# Designing a minibinder against YbeY

The target is the endoribonuclease YbeY from Kordiimonadales, a member of a bacterial family involved in ribosomal RNA maturation.

Target sequence: MSEAASLHPSKFSLISVPDALDLEIEFSGPEGVGCLQATQQEIIEASVVSALGAGISGPLPPAEIFVQLVDDDKSHGLNQEYRGKEKPTNVLSFPGVEPDDLPDMLKQAAQGGPPVLLGDLVIASSVVAAEAEEQNKSFGDHLAHLTVHGVLHLLGYDHMEEDAANEMEELERSILSTLGISDPYEAES

Starting 90-residue minibinder: MLEEFKEFLKELAEEQENMSEDEVYKEIIEAMLMLAILYAEYSDSDDGSPEEEEKLDKARLKLRQAMSEAKEENRNITAEELEEVLEIVD

A model of the two together, with the target as the first chain:
Amino acid sequence: MSEAASLHPSKFSLISVPDALDLEIEFSGPEGVGCLQATQQEIIEASVVSALGAGISGPLPPAEIFVQLVDDDKSHGLNQEYRGKEKPTNVLSFPGVEPDDLPDMLKQAAQGGPPVLLGDLVIASSVVAAEAEEQNKSFGDHLAHLTVHGVLHLLGYDHMEEDAANEMEELERSILSTLGISDPYEAES
Amino acid sequence: MLEEFKEFLKELAEEQENMSEDEVYKEIIEAMLMLAILYAEYSDSDDGSPEEEEKLDKARLKLRQAMSEAKEENRNITAEELEEVLEIVD
């Protein structure tokens, strides 16, 4: 029996959360979806730290991020009632700072000002698991991708325009490579 | 869901002094989730509700700031802080 077939979660444990980052992860479900909650925590921690390292120039000043993994039952049911759609939301990003203000806020925190409230991510773990299966990806790799994507949104990256989307995708690709994850946009390149 | 959120937060503001720190934290996490869902609903529903989106965005940010301040001061969020959030969405 080989542990090599299940090494994806373990590749995340090599990355530690820096002291400057107050990363809070809340599991709002009864059990881990796709993998154990301890493994989900490692994946999210590695993904957040890697995305911040790539998305912010220089050492991270004091900052806060909140990540909540939720049972998609709450968000899926609500979306069905109000939107008339059955497609659940996989990740929501709520920046705590307007993108134009973020550089000044980071500078202030680096100079002894208050920590920067970067924002929140809300991740529907059952949707992540379903999408990973559809795309022939491990749950861990897909969770990492969505977490990186969400953090880049907190930092002000977007993909609404072609040029911005290309820049964001290239950065995501680079970050995921440092995590040992295959190019999520392979079919496009 | 906005009325459900308001009732939830009103009850929390009335009861929080009689709740443990862990209990208050979990209720705040639920309130944050309710606001996130409400904001997503308004953002997706139309192009014509900037006042409603702004209220929800301000309320979410106010609640998050209150959580962060309470954590830094090593205290529970106060009823007054919760009532400030309610005023924004009223």

The target site spans a sheet (including E24, E26, E64, F66, F94 and D120), a neighboring helix (K74, L78) and nearby loops. The binder faces it with helices 2 and 3.

All structures here are predicted, and every verdict on binding is computed from them, not measured. Each trial makes replacements in the template, the best binder so far.

## Trial 1: Y25F and M32E

On binder helix 2, Y25 hydrogen-bonds to target E24, and M32 grazes target D120. Do Y25F and M32E improve or worsen predicted binding?

Result: They worsen it. F25 rests against target E26 without the hydrogen bond, while E32 brings negative charge near target D120. Either could be responsible.

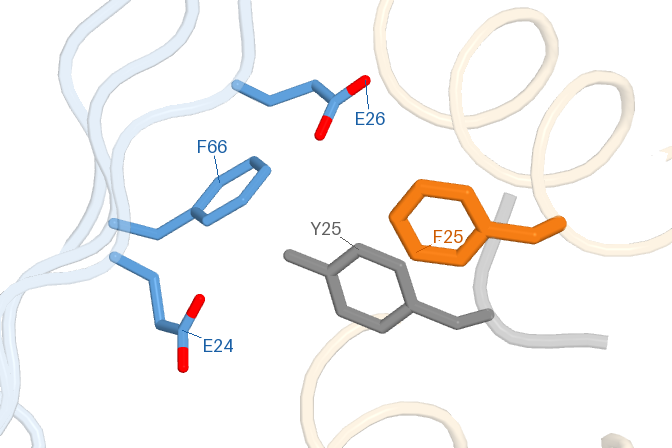
Y25F near target E24, E26 and F66, with the old side chain gray, the new one orange and target residues blue. The close-ups each come from a single predicted structure, whose polar contacts are dashed; only those that persist from model to model count as bonds in the text.

## Trial 2: E72R

E72, on binder helix 3, has no lasting contact with the target. Is binding predicted to loosen after E72R?

Result: No, to tighten, and E72R enters the template. R72 forms a salt bridge with target E64. Reversing the charge probably suits this acidic edge of the sheet.

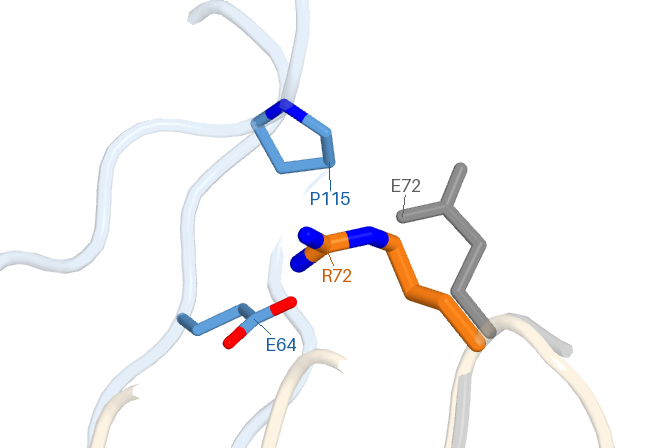
E72R with target E64 and P115.

## Trial 3: Y25H and R60A

Binder Y25 hydrogen-bonds to target E24 and E26. Binder R60, on helix 3, lies against target F94 and forms a salt bridge with D120. Would one expect Y25H with R60A to bind less well than the template?

Result: Yes, weaker binding is expected. H25 keeps only the bond to target E24, and A60 loses touch with the target. Removing arginine's reach and charge is a plausible cause, though it is not tested alone.

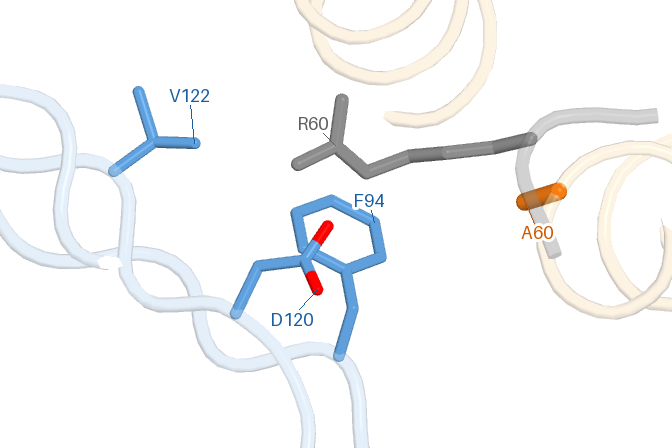
R60A with target F94, D120 and V122.

## Trial 4: L33E and Y39W

On binder helix 2, L33 touches target V70 and K74, and Y39 touches target F94. How would L33E and Y39W change the modelled interaction?

Result: They would likely leave it unchanged, so the template stays. E33 retains only target V70, while the larger W39 covers target L92 as well as F94. A loss and a gain may cancel.

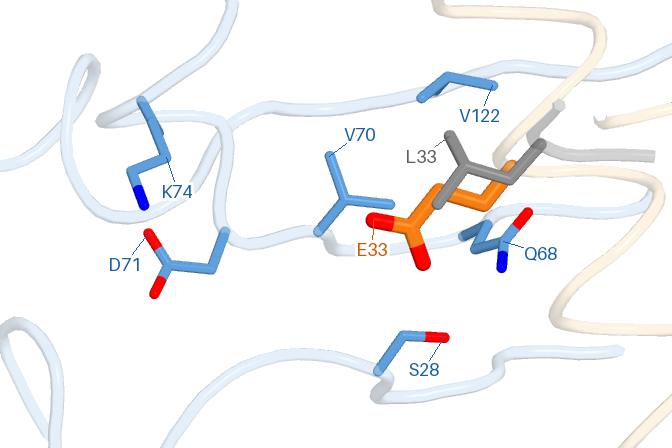
L33E with target residues including V70 and K74.

## Trial 5: D44F and D57Y

Binder D44, on helix 2, makes no regular contact, and D57, on helix 3, only brushes target F94. Do D44F and D57Y help or hurt predicted binding?

Result: They help, and both join the template. F44 meets target Y82 and K87. Y57 lies against target F94 and P95 and hydrogen-bonds to the P95 backbone. Aromatic rings probably bury surface that short aspartates cannot, although their separate shares are unknown.

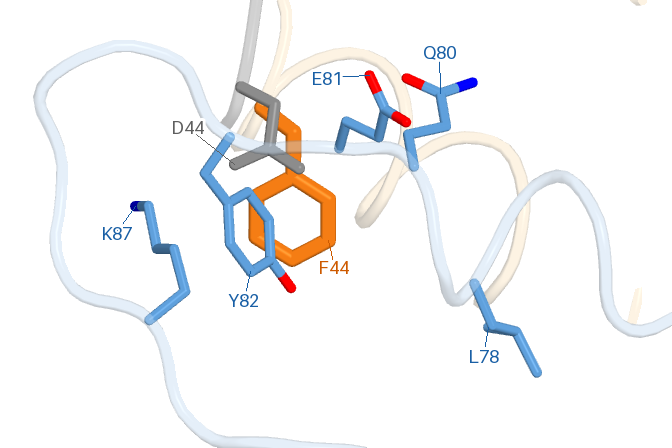
D44F with target residues including Y82 and K87.

## Trial 6: L61A

L61, on binder helix 3, rests on target G96. Is the target predicted to be held less tightly after L61A?

Result: Yes, less tightly. A61 no longer reaches the target, and binder F44 loses target K87. Glycine leaves the target's backbone exposed, and covering it seems to take a side chain as long as leucine.

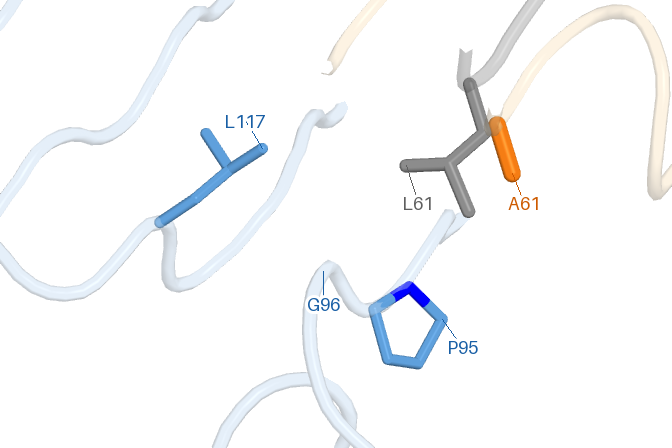
L61A with target P95, G96 and L117.

## Trial 7: I29A

I29, on binder helix 2, sits against target E26 and F66. Should one anticipate weaker binding from I29A?

Result: No, comparable binding is anticipated, and the template keeps I29. A29 still touches target E26, and its backbone hydrogen-bonds to target Q68. Binder R64 and M67 now contact target F66, perhaps compensating for the smaller side chain.

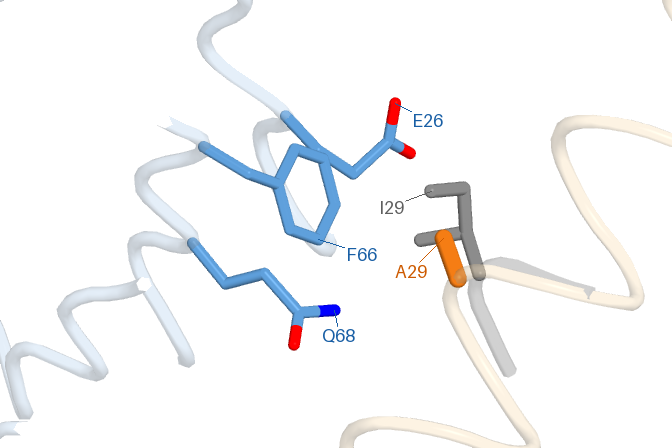
I29A with target E26, F66 and Q68.

## Trial 8: E41H and L61T

Binder E41, on helix 2, has no stable partner on the target, while L61 covers target G96. What would E41H and L61T do to the predicted interaction?

Result: They would weaken it. H41 gains a hydrogen bond to target E81, but T61 loses contact. The parallel with L61A suggests that shortening position 61 is the cost.

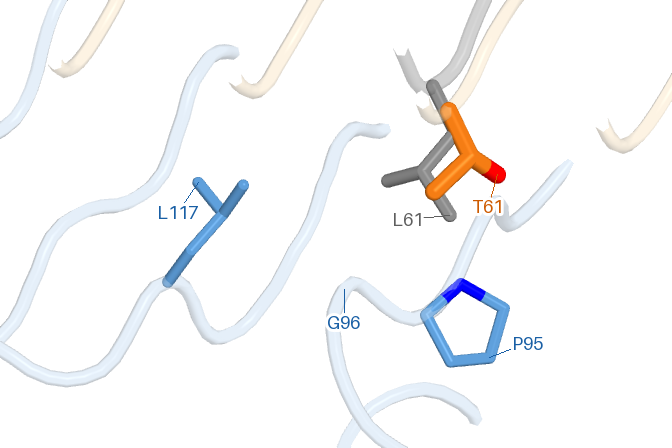
L61T with target P95, G96 and L117.

## Trial 9: A36F and Y57V

Binder A36, on helix 2, touches target F94, while Y57 engages target F94 and P95. Is computed binding better or worse with A36F and Y57V?

Result: Worse. F36 reaches target L92 and V122, but V57 makes no contact. Binder E30 also loses its salt bridge to target K74, and binder I37 leaves target L78. Bulk at 36 may displace helix 2, or the missing tyrosine may matter more.

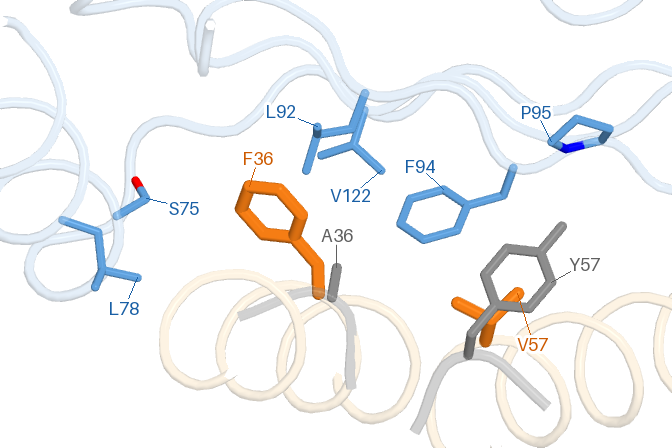
A36F and Y57V with target residues including L92, F94, P95 and V122.

## Trial 10: K71P

K71, on binder helix 3, forms salt bridges with target D22 and E24. Does the modelled grip loosen after K71P?

Result: No, it is about equally tight, and the template is unchanged. P71 makes no contact, and binder R72 loses its bridge to target E64. Proline also tends to disrupt helices, so the contacts do not explain this tolerance.

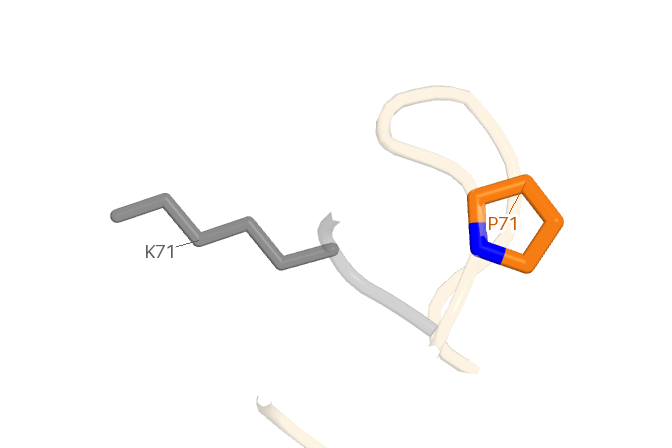
K71P, with the old binder laid onto the new pose and no target residue close enough to draw.

## Trial 11: A40M and S68A

Binder A40, on helix 2, lightly touches target G77, L78 and L92. Binder S68, on helix 3, hydrogen-bonds to target E64. Would one expect A40M with S68A to fall short of the template?

Result: Yes, weaker binding is predicted. M40 settles against target L92, but A68 has no hydroxyl to offer target E64. The lost bond or crowding by methionine could account for it.

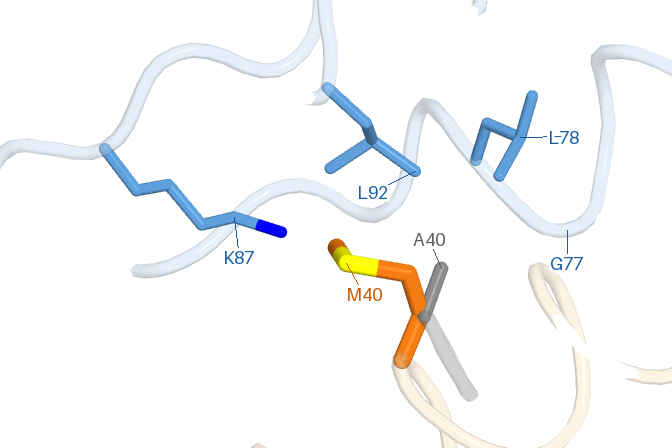
A40M with target G77, L78, K87 and L92.

## Trial 12: I29H and L33E

Binder I29 contacts target E26 and F66, and binder L33 contacts target V70 and K74. How would I29H and L33E alter the computed interaction?

Result: They would weaken it, despite new hydrogen bonds from H29 to target E26 and Q68 and from E33 to target S28. Burying polar groups may cost more than these bonds repay. L33E is tolerated alongside Y39W, so it cannot simply take the blame.

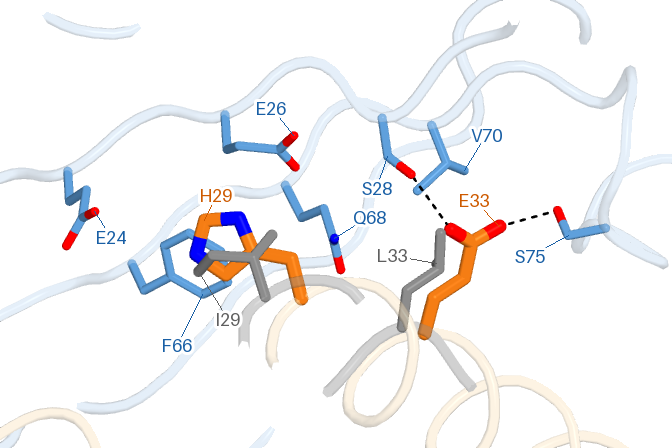
I29H and L33E with target residues including E26, S28, F66 and V70.

## Trial 13: Y25W and E41R

In the present template, binder Y25 only skims target E24, E26 and F66, and E41 remains unpartnered. Do Y25W and E41R improve or worsen predicted binding?

Result: Neither; the pair looks neutral and is not kept. W25 hydrogen-bonds to target E26 and R41 forms a salt bridge with target E81, while binder F44 loses target K87. The new polar contacts may be too exposed to add much.

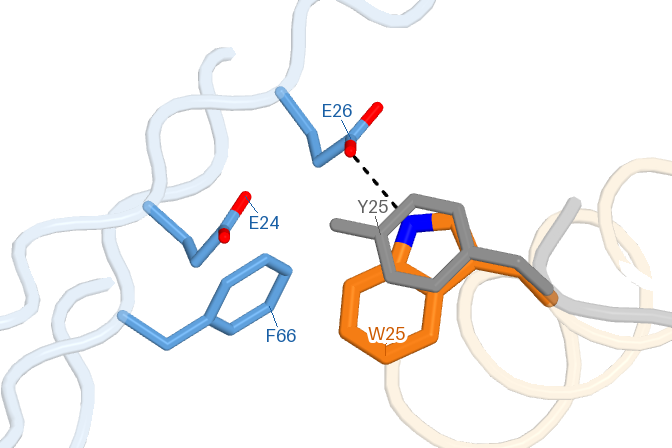
Y25W with target E24, E26 and F66.

## Trial 14: Y25R and E53A

Binder Y25 sits loosely by target E24, E26 and F66, and E53, on helix 3, makes no consistent contact. Is binding predicted to be less tight after Y25R and E53A?

Result: No, tighter, and both pass into the template. R25 forms a salt bridge with target E24, A53 stays clear of the target, and binder F44 trades target K87 for L92. A positive charge likely suits the acidic strand, though removing E53's negative charge may also help.

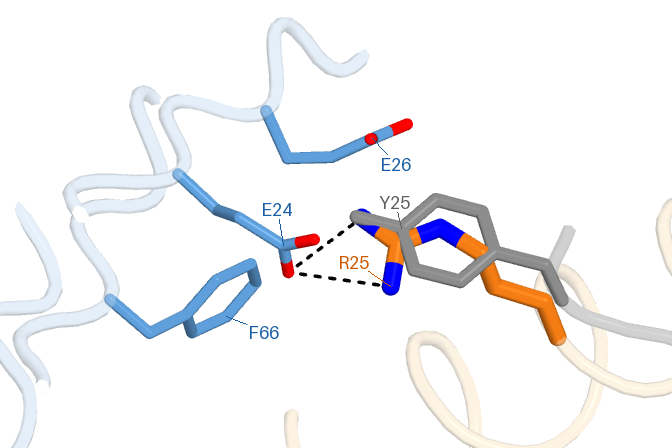
Y25R with target E24, E26 and F66.

## Trial 15: Y57H and Q65N

On binder helix 3, Y57 touches target F94 and hydrogen-bonds to the P95 backbone, while Q65 grazes target L117. Should one anticipate poorer binding from Y57H with Q65N?

Result: Yes, poorer binding is anticipated. N65 grazes target L117 as before, but H57 scarcely reaches target F94 and P95 and loses the hydrogen bond. Together with the Y57V variant, this suggests tyrosine's length and hydroxyl matter.

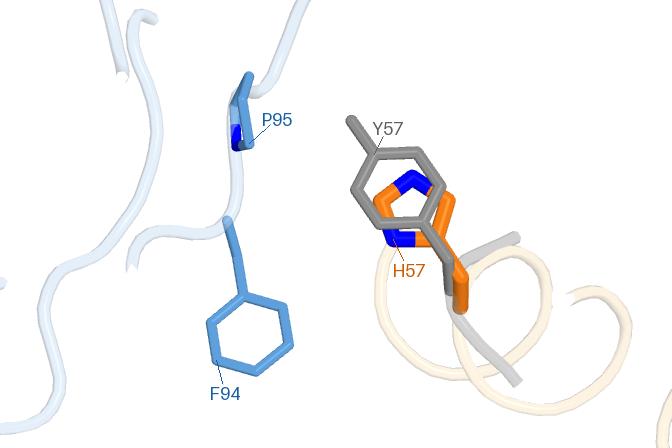
Y57H with target F94 and P95.

## The overall best design

The best design comes from trial 14 and carries Y25R, D44F, E53A, D57Y and E72R. Its interface is confidently modelled, and it is predicted to bind far better than the starting design.

Final sequence: MLEEFKEFLKELAEEQENMSEDEVRKEIIEAMLMLAILYAEYSFSDDGSPEEAEKLYKARLKLRQAMSEAKRENRNITAEELEEVLEIVD

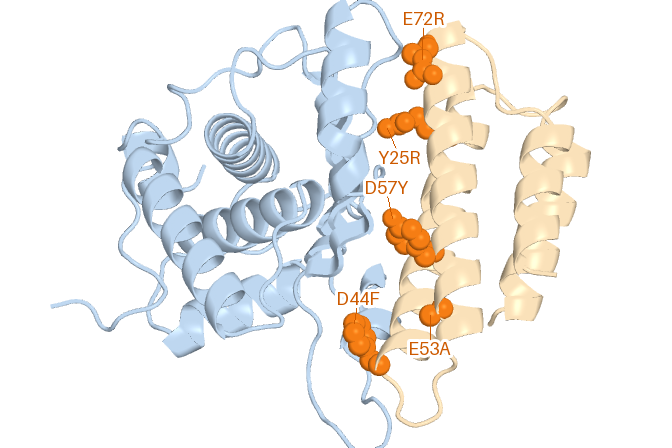
The final complex, with the target pale blue, the binder pale orange and side chains that differ from the start as orange spheres.

## What this target wants

The predictions favor a nonpolar center bordered by complementary charges. Binder A36, Y39, Y57 and R60 gather around target F94, with F44 on target L92, I37 on L78 and L61 on G96. Tyrosine suits binder position 57, leucine suits 61, and an aromatic ring appears to suit 44.

Near the target's acidic residues, the models favor arginine at binder positions 25, 60 and 72. R25 pairs with target E24, binder R60 and R64 pair with target D120, and binder S68 hydrogen-bonds to target E64. R72 ends up against target P115, so its salt bridge may not be essential. Binder positions 29 and 71 each tolerate a replacement without a predicted gain.

The clearest thing to avoid is shortening binder position 61, followed by 57. Evidence from paired replacements also cautions against acid at 32, bulk at 36 or 40, alanine at 60 or 68, and polar residues at both 29 and 33. An added hydrogen bond or salt bridge does not by itself ensure better predicted binding.